# Editing a minibinder against an Ignisphaera JAB domain protein

The starting design is a helical minibinder of 79 residues that lies against a JAB domain-containing protein from Ignisphaera, possibly just one domain of it.

Target: MILVVNPEIIEDVEKVVINHDKLWKIVPSDVEEVVVLALAKKSGRKLEVLKFISCKNLSSDPSMFIADPSCVIHVLTLCKTMNCVPMIIHSHRVSCMPSEMDRESMKLWNTVWLIISTSRRVVCAWLIEQDAIRRIEIEYTDSQ

Starting design: MTVYEAMRQFLNAVGKLKEKKEEFRAAVDRLEAMGEGDEVELKELDLLSKLWDLAKEDGTPEAIAAFLRFFSGFPRERQ

The two are predicted to dock like this:
């Protein structure tokens, strides 16, 4: 999917604010069955994550996920009505760094991505600007 | 691929659907009129939802594939 997100919101982000416990509740042991999206409210230079929504993976191709279009459209509709920004939650076994294929997808979905290392239990937040990725600081609301 | 290019590929594939369902002709025409860099509004999101419903029930494999390509996939992490 290639939908234009408001570039001004993406360009003015230094920090993502997340509830640690809620984030780890949505990381399933079987992440290949869903694509996780989040709704975030921009306040100044911060993106505060309000809600996670899991979309069914429709792909029969083992090399990629394809989120259910009805679910994606629902998330985008909520973002427009609530003046929110959509975010992507992605998981890797070991590294929380974007892969080369992740970087290609980030160019299409130009928003903040959370990449979770399931084995190391760490989260990294990233935003791509032109040809470079930038790490976004994470602040947890529940004192973790 | 740009949002504009993906939209054009999708609309070309959907053309057969709008011929089958006259009620969506105005909706498809609006989506086709979008220019490069235009942002998708609530009206277009509602139209996309209805076109996906139509594609699931009445669409050809080509139209379904084009719709899914418009919603580009994410790479899988190697296990």
């Amino acid at each position: 999917m290639i939908l234009v997100v408001n570039p001004e919101i993406i360009e003015d982000v230094e920090k993502v604010v997340i509830n640690h416990d809620k984030l780890w509740k949505i990381v399933p042991s079987d992440v290949e069955e869903v694509v996780v999206l989040a709704l975030a409210k921009k306040s100044g230079r911060k993106l505060e994550v309000l809600k996670f929504i899991s979309c069914k993976n429709l792909s029969s191709d083992p090399s990629m996920f394809i989120a259910d279009p009805s679910c994606v459209i629902h998330v985008l509709t909520l973002c427009k009505t609530m003046n929110c920004v959509p975010m992507i939650i992605h998981s890797h076994r070991v590294s929380c760094m974007p892969s080369e294929m992740d970087r290609e997808s980030m160019k299409l979905w130009n928003t903040v991505w959370l990449i979770i290392s399931t084995s190391r239990r760490v989260v990294c937040a990233w935003l791509i600007e032109q040809d470079a990725i930038r790490r976004i600081e994470i602040e947890y609301t529940d004192s973790q | 691929m740009t949002v504009y290019e993906a939209m054009r590929q999708f609309l070309n594939a959907v053309g057969k659907l709008k011929e089958k369902k006259e009620e969506f002709r105005a909706a498809v025409d609006r989506l086709e009129a979008m220019g490069e860099g235009d942002e998708v509004e609530l009206k277009e999101l509602d139209l996309l939802s209805k076109l996906w419903d139509l594609a699931k029930e009445d669409g050809t494999p080509e139209a379904i594939a084009a719709f899914l390509r418009f919603f580009s996939g994410f790479p899988r992490e190697r296990q």

The binder's third helix lays Leu42, Leu45, Leu48 and Trp52 along the target helix running through Pro69, Ile73 and Lys80. Its fourth helix and the following loop gather around target Pro69, and the tail reaches target Phe65, His92 and Trp113.

All structures and binding effects here come from a prediction model, and none is measured. Each trial edits the template, the best binder so far.

## Trial 1

Problem: What happens with tyrosine in place of Val3, glycine in place of Trp52 and leucine in place of Phe70?

Solution: The variant ranks far lower and has no reliable pose. Val3 and Phe70 only graze the target, whereas Trp52 covers target Leu58 and Pro69 and hydrogen-bonds to Ser70. Losing that ring for a helix-weakening glycine is a plausible cause, though not an isolated one.

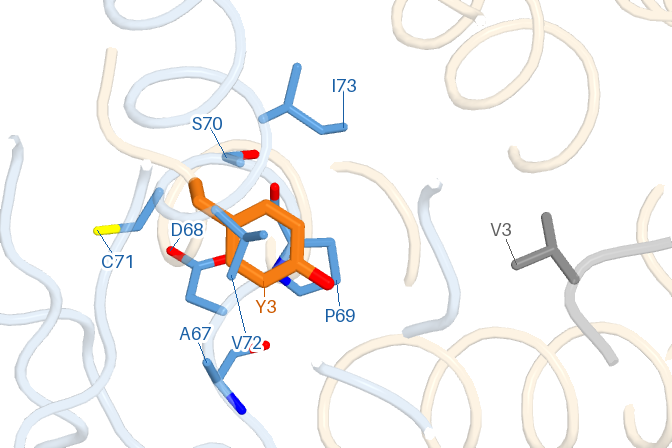
Tyrosine in place of Val3, overlaid on the earlier pose with target residues Ala67 to Ile73, with the old side chain gray, the new orange and the target blue. Here and below, any dashes link polar atoms that lie close in one sampled model; the text counts only contacts that most of the models share.

## Trial 2

Problem: How does the binder fare with leucine in place of Glu39, phenylalanine in place of Leu45 and tyrosine in place of Phe70?

Solution: It ranks lower, and its placement is uncertain. Leucine cannot keep Glu39's salt bridge to target Lys80, and a ring may crowd Leu45's seat on target Ile73, Leu76 and Thr77. Any of the edits could contribute.

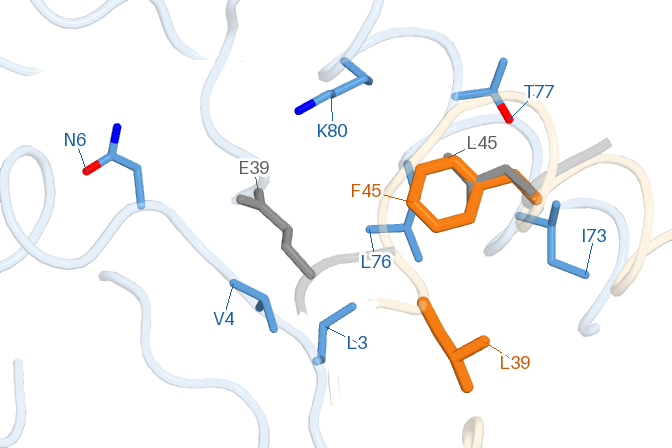
Phenylalanine in place of Leu45 and leucine in place of Glu39, with target Ile73, Leu76, Thr77 and Lys80.

## Trial 3

Problem: What does leucine in place of Phe71 do?

Solution: The ranking is about unchanged, so the template stays. This loop leucine keeps target Pro69, Val72 and Ile73 but lets go of Met1. Binder Ser72 gains hydrogen bonds to target Ala67 while Trp52 loses target Ser70, changes that may offset each other.

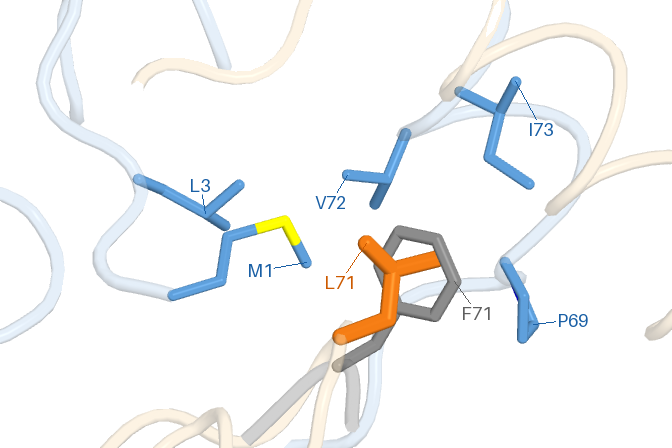
Leucine in place of Phe71, with target Met1, Pro69, Val72 and Ile73.

## Trial 4

Problem: What follows from tyrosine in place of Leu42, proline in place of Leu48 and tyrosine in place of Phe71?

Solution: Together they are predicted to diminish binding sharply, leaving no dependable pose. All alter hydrophobic contacts with the target helix. Leu48 rests on target Ile73 from the middle of the third helix, where proline, lacking a backbone NH, may cause a kink.

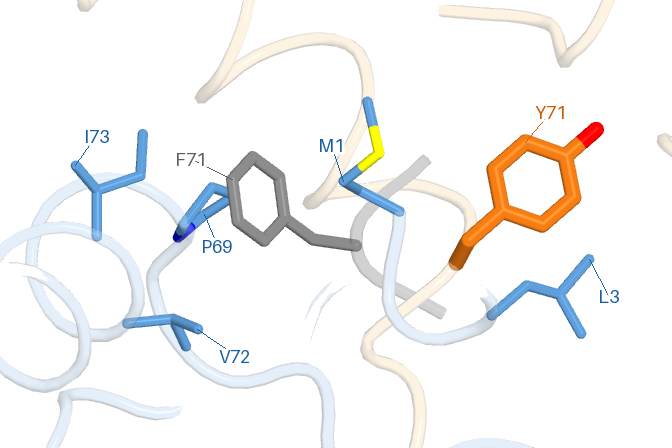
Tyrosine in place of Phe71, with target Met1, Pro69, Val72 and Ile73.

## Trial 5

Problem: What about tyrosine in place of Leu42, tryptophan in place of Phe74 and proline in place of Glu77?

Solution: This combination ranks much lower and cannot be placed with confidence. In the template's tail, Phe74 nestles among target Val35, Phe65, Ile88, Trp109 and Trp113, and Glu77 hydrogen-bonds to target His92. Tryptophan may be too large and proline too restrictive, but their effects cannot be separated from the helix edit.

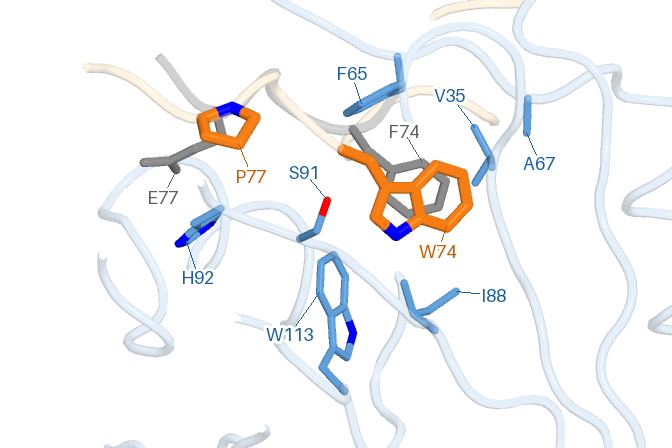
Tryptophan in place of Phe74 and proline in place of Glu77, with target Val35, Phe65, His92 and Trp113.

## Trial 6

Problem: What comes of glutamine in place of Trp52, leucine in place of Phe71 and glutamate in place of Pro75?

Solution: The variant ranks far lower, without a trustworthy pose. The leucine is neutral alone, so suspicion falls on the other edits. Glutamine gives up Trp52's broad ring, and glutamate brings negative charge to where Pro75 meets target Met101 and the acidic Asp102.

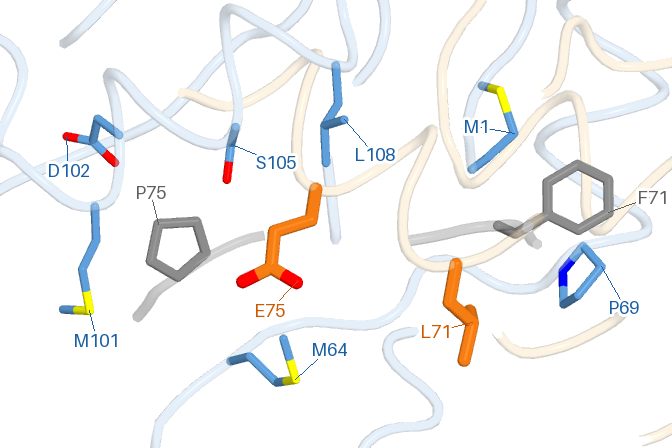
Glutamate in place of Pro75 and leucine in place of Phe71, overlaid on the earlier pose with target Pro69, Met101 and Asp102.

## Trial 7

Problem: What is the effect of leucine in place of Lys56?

Solution: It is predicted to diminish binding greatly, and no clear pose emerges. Lys56, on the third helix, only brushes target Ser70, so the contacts do not explain the drop.

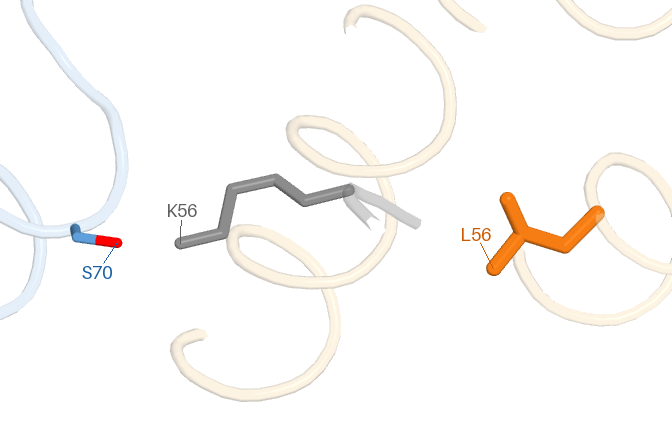
Leucine in place of Lys56, overlaid on the earlier pose with target Ser70.

## Trial 8

Problem: How does glutamine in place of Ser72 compare?

Solution: It ranks about level and is not kept. The loop serine's contact with target Met1 gives way to glancing ones with target Phe65 and Trp109. The longer polar side chain seems to find no firm partner.

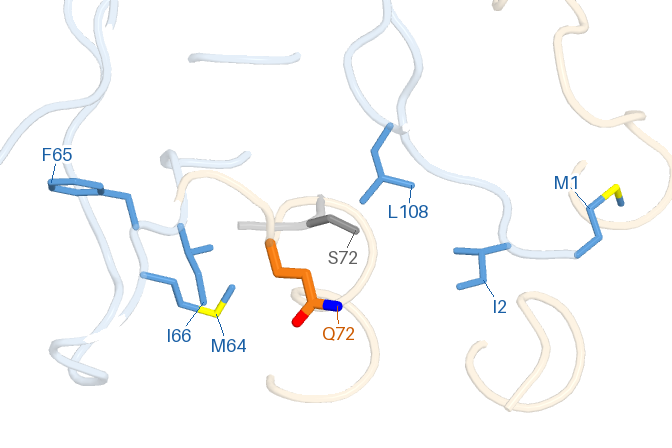
Glutamine in place of Ser72, with target Met1, Phe65 and Ile66.

## Trial 9

Problem: What results from methionine in place of Leu45, valine in place of Leu68 and tyrosine in place of Arg76?

Solution: The design ranks far lower, with its pose unresolved. Leu45 sits on the target helix, Leu68 on target Ile66 and Pro69, and Arg76 hydrogen-bonds to the backbone of target Pro62 and Met64. With separate patches altered at once, no single edit takes the blame.

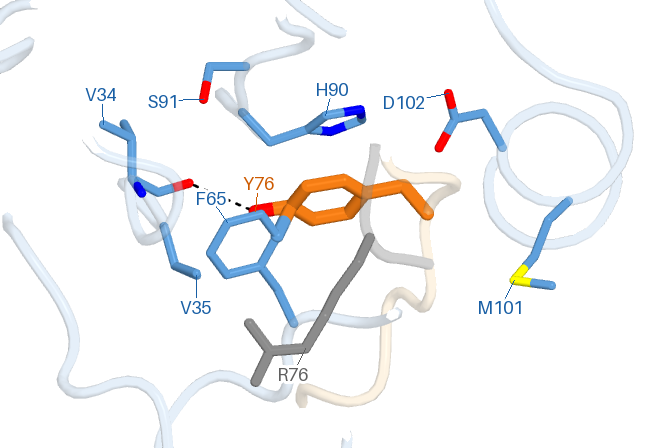
Tyrosine in place of Arg76, with target Phe65, His90, Met101 and Asp102.

## Trial 10

Problem: What does valine in place of Arg76 change?

Solution: Predicted binding holds about steady, and the template stands. The pose shifts: valine leaves arginine's hydrogen bonds behind, settles against target Phe65, His90 and Trp113, and pairs with Phe65's backbone, which binder Phe74 releases. The tail apparently has more than one workable arrangement.

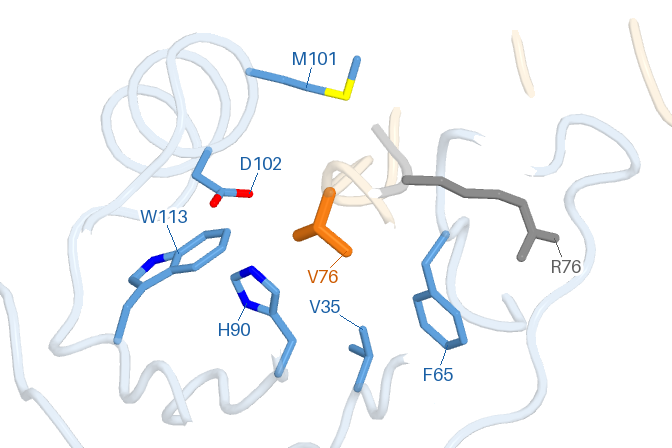
Valine in place of Arg76, with the old binder overlaid on the new pose beside target Phe65, His90 and Trp113.

## Trial 11

Problem: What happens with proline in place of Leu48 and valine in place of Phe70?

Solution: The pair ranks much lower and yields no convincing pose. As in trial 4, proline replaces a contact with target Ile73 and may distort the third helix. The valine could also matter, although Phe70 hardly meets the target.

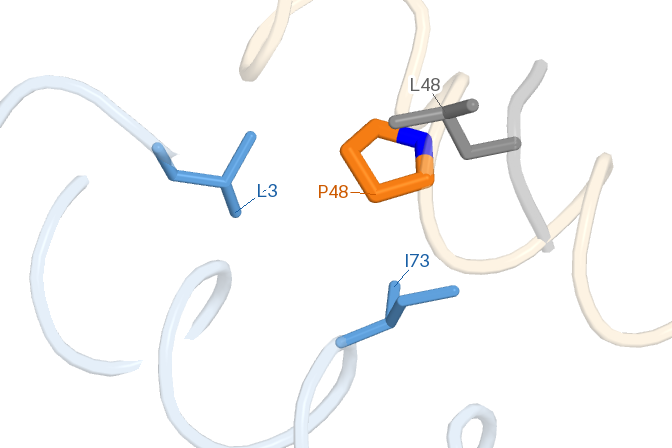
Proline in place of Leu48, overlaid on the earlier pose with target Leu3 and Ile73.

## Trial 12

Problem: How does tyrosine in place of Leu42 do alone?

Solution: It is predicted to diminish binding, and the pose becomes uncertain. Leucine fits against target Thr77, Lys80 and Thr81, where a long, rigid ring may lack room. This edit may account for part of the larger drops in trials 4 and 5.

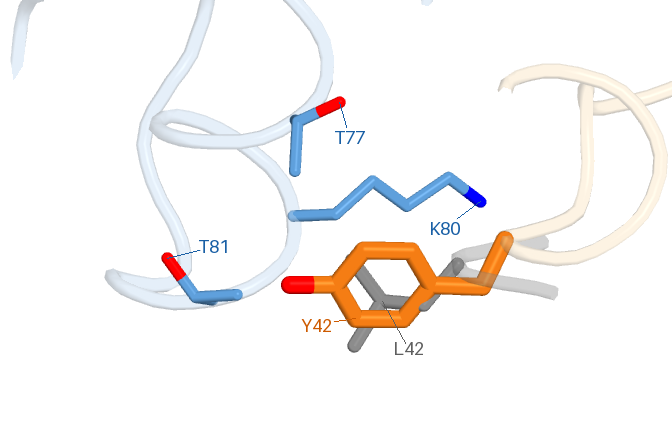
Tyrosine in place of Leu42, with target Thr77, Lys80 and Thr81.

## Trial 13

Problem: What about isoleucine in place of Phe71?

Solution: The ranking barely moves, and phenylalanine stays. Isoleucine retains only target Pro69, while binder Ser72 again picks up hydrogen bonds to target Ala67 and Trp52 loses target Ser70. As with leucine, a smaller hydrophobic side chain seems sufficient.

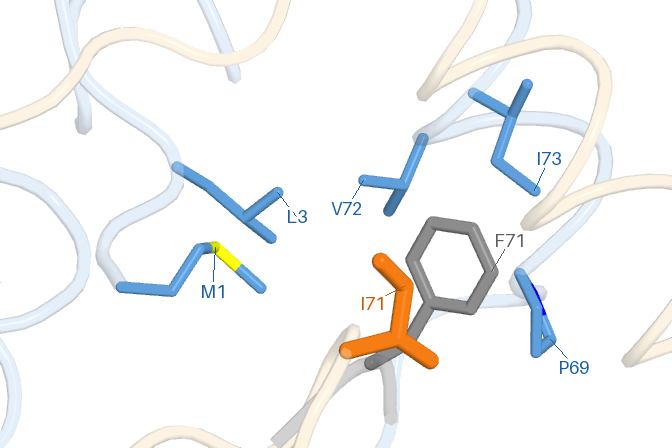
Isoleucine in place of Phe71, with target Met1, Pro69, Val72 and Ile73.

## Trial 14

Problem: What follows from methionine in place of Ser49 and tyrosine in place of Phe67?

Solution: The variant ranks higher and becomes the template. Serine touches only target Ile73, while the longer, flexible methionine spans Ser70 as well. On the fourth helix, tyrosine keeps phenylalanine's contact with target Pro69. Fuller packing may explain the gain, though neither edit is tested alone.

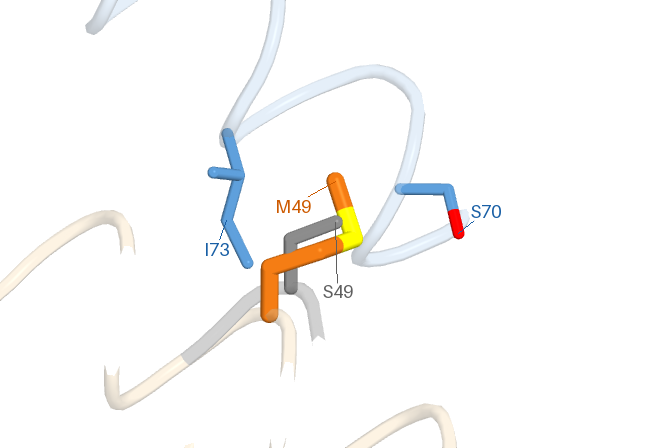
Methionine in place of Ser49, with target Ser70 and Ile73.

## Trial 15

Problem: What is the effect of arginine in place of Glu41?

Solution: It is predicted to boost binding greatly and is carried forward. The glutamate, early in the third helix, has no lasting target contact. Arginine hydrogen-bonds to the backbone of target Val5 and lies along Lys80, which also gains a salt bridge with binder Asp38. These links appear to outweigh losses such as binder Val40's backbone bond to that lysine.

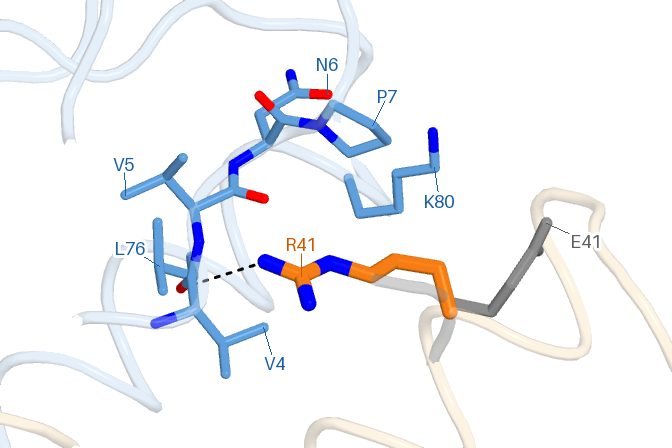
Arginine in place of Glu41, with target Val4, Val5, Leu76 and Lys80.

## Trial 16

Problem: What comes of serine in place of Gly37, isoleucine in place of Phe70 and tyrosine in place of Phe74?

Solution: The variant ranks higher, and all three edits are kept. Loop position 37 stays clear of the target. Isoleucine merely skims target Ile2 to Val5, losing the backbone bond Phe70 makes to target Leu3 in this template. Tyrosine keeps target Trp113 and the backbone bond to Phe65, trading Ile88 and Trp109 for packing against Val35, Phe65 and His90. Its hydroxyl may suit this partly polar pocket, but the credit cannot be assigned.

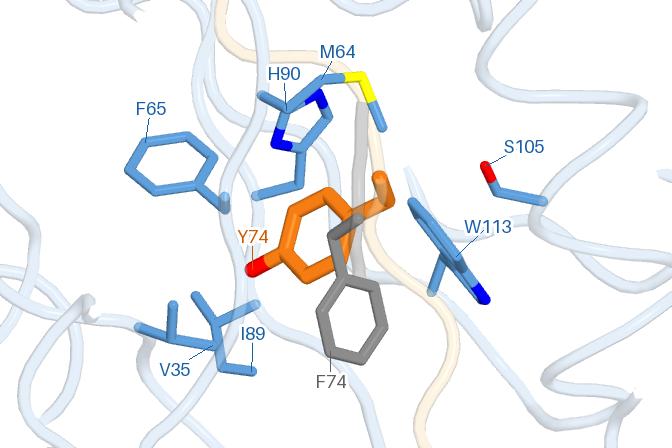
Tyrosine in place of Phe74, with target Val35, Phe65, His90 and Trp113.

## The resulting design

The best design combines the edits of trials 14, 15 and 16. It ranks far higher than the start, with a confidently predicted interface.

Final design: MTVYEAMRQFLNAVGKLKEKKEEFRAAVDRLEAMGESDEVRLKELDLLMKLWDLAKEDGTPEAIAAYLRIFSGYPRERQ

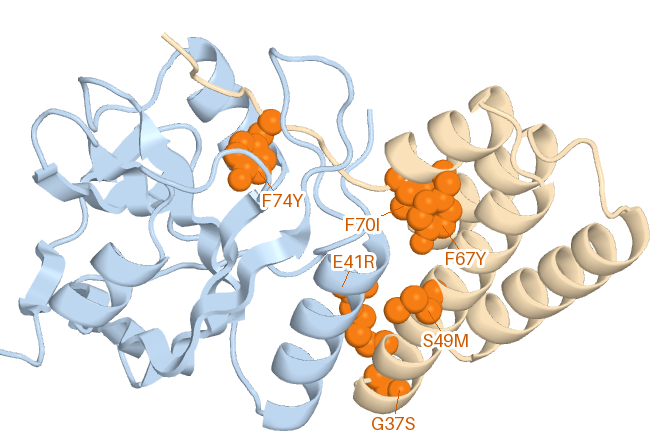
The final complex, with the target pale blue, the binder pale orange and the side chains that differ from the start as orange spheres.

## What this target wants

The predictions favor a hydrophobic stripe along the target helix, made of binder Leu42, Leu45, Leu48, Met49 and Trp52. Binder Tyr67, Leu68 and Phe71 surround target Pro69, and at position 71 leucine or isoleucine serves about equally in the starting design.

The clearest single gain is binder Arg41, which reaches the backbone of target Val5 while binder Asp38 pairs with target Lys80. In the tail, the favored design places Tyr74 between target Phe65 and Trp113 and Pro75 against target Met101, while position 76 tolerates arginine or valine.

The predictions argue against tyrosine at binder position 42 and leucine at 56. Proline at 48 and the loss of Trp52 also look risky, although both appear only alongside other edits.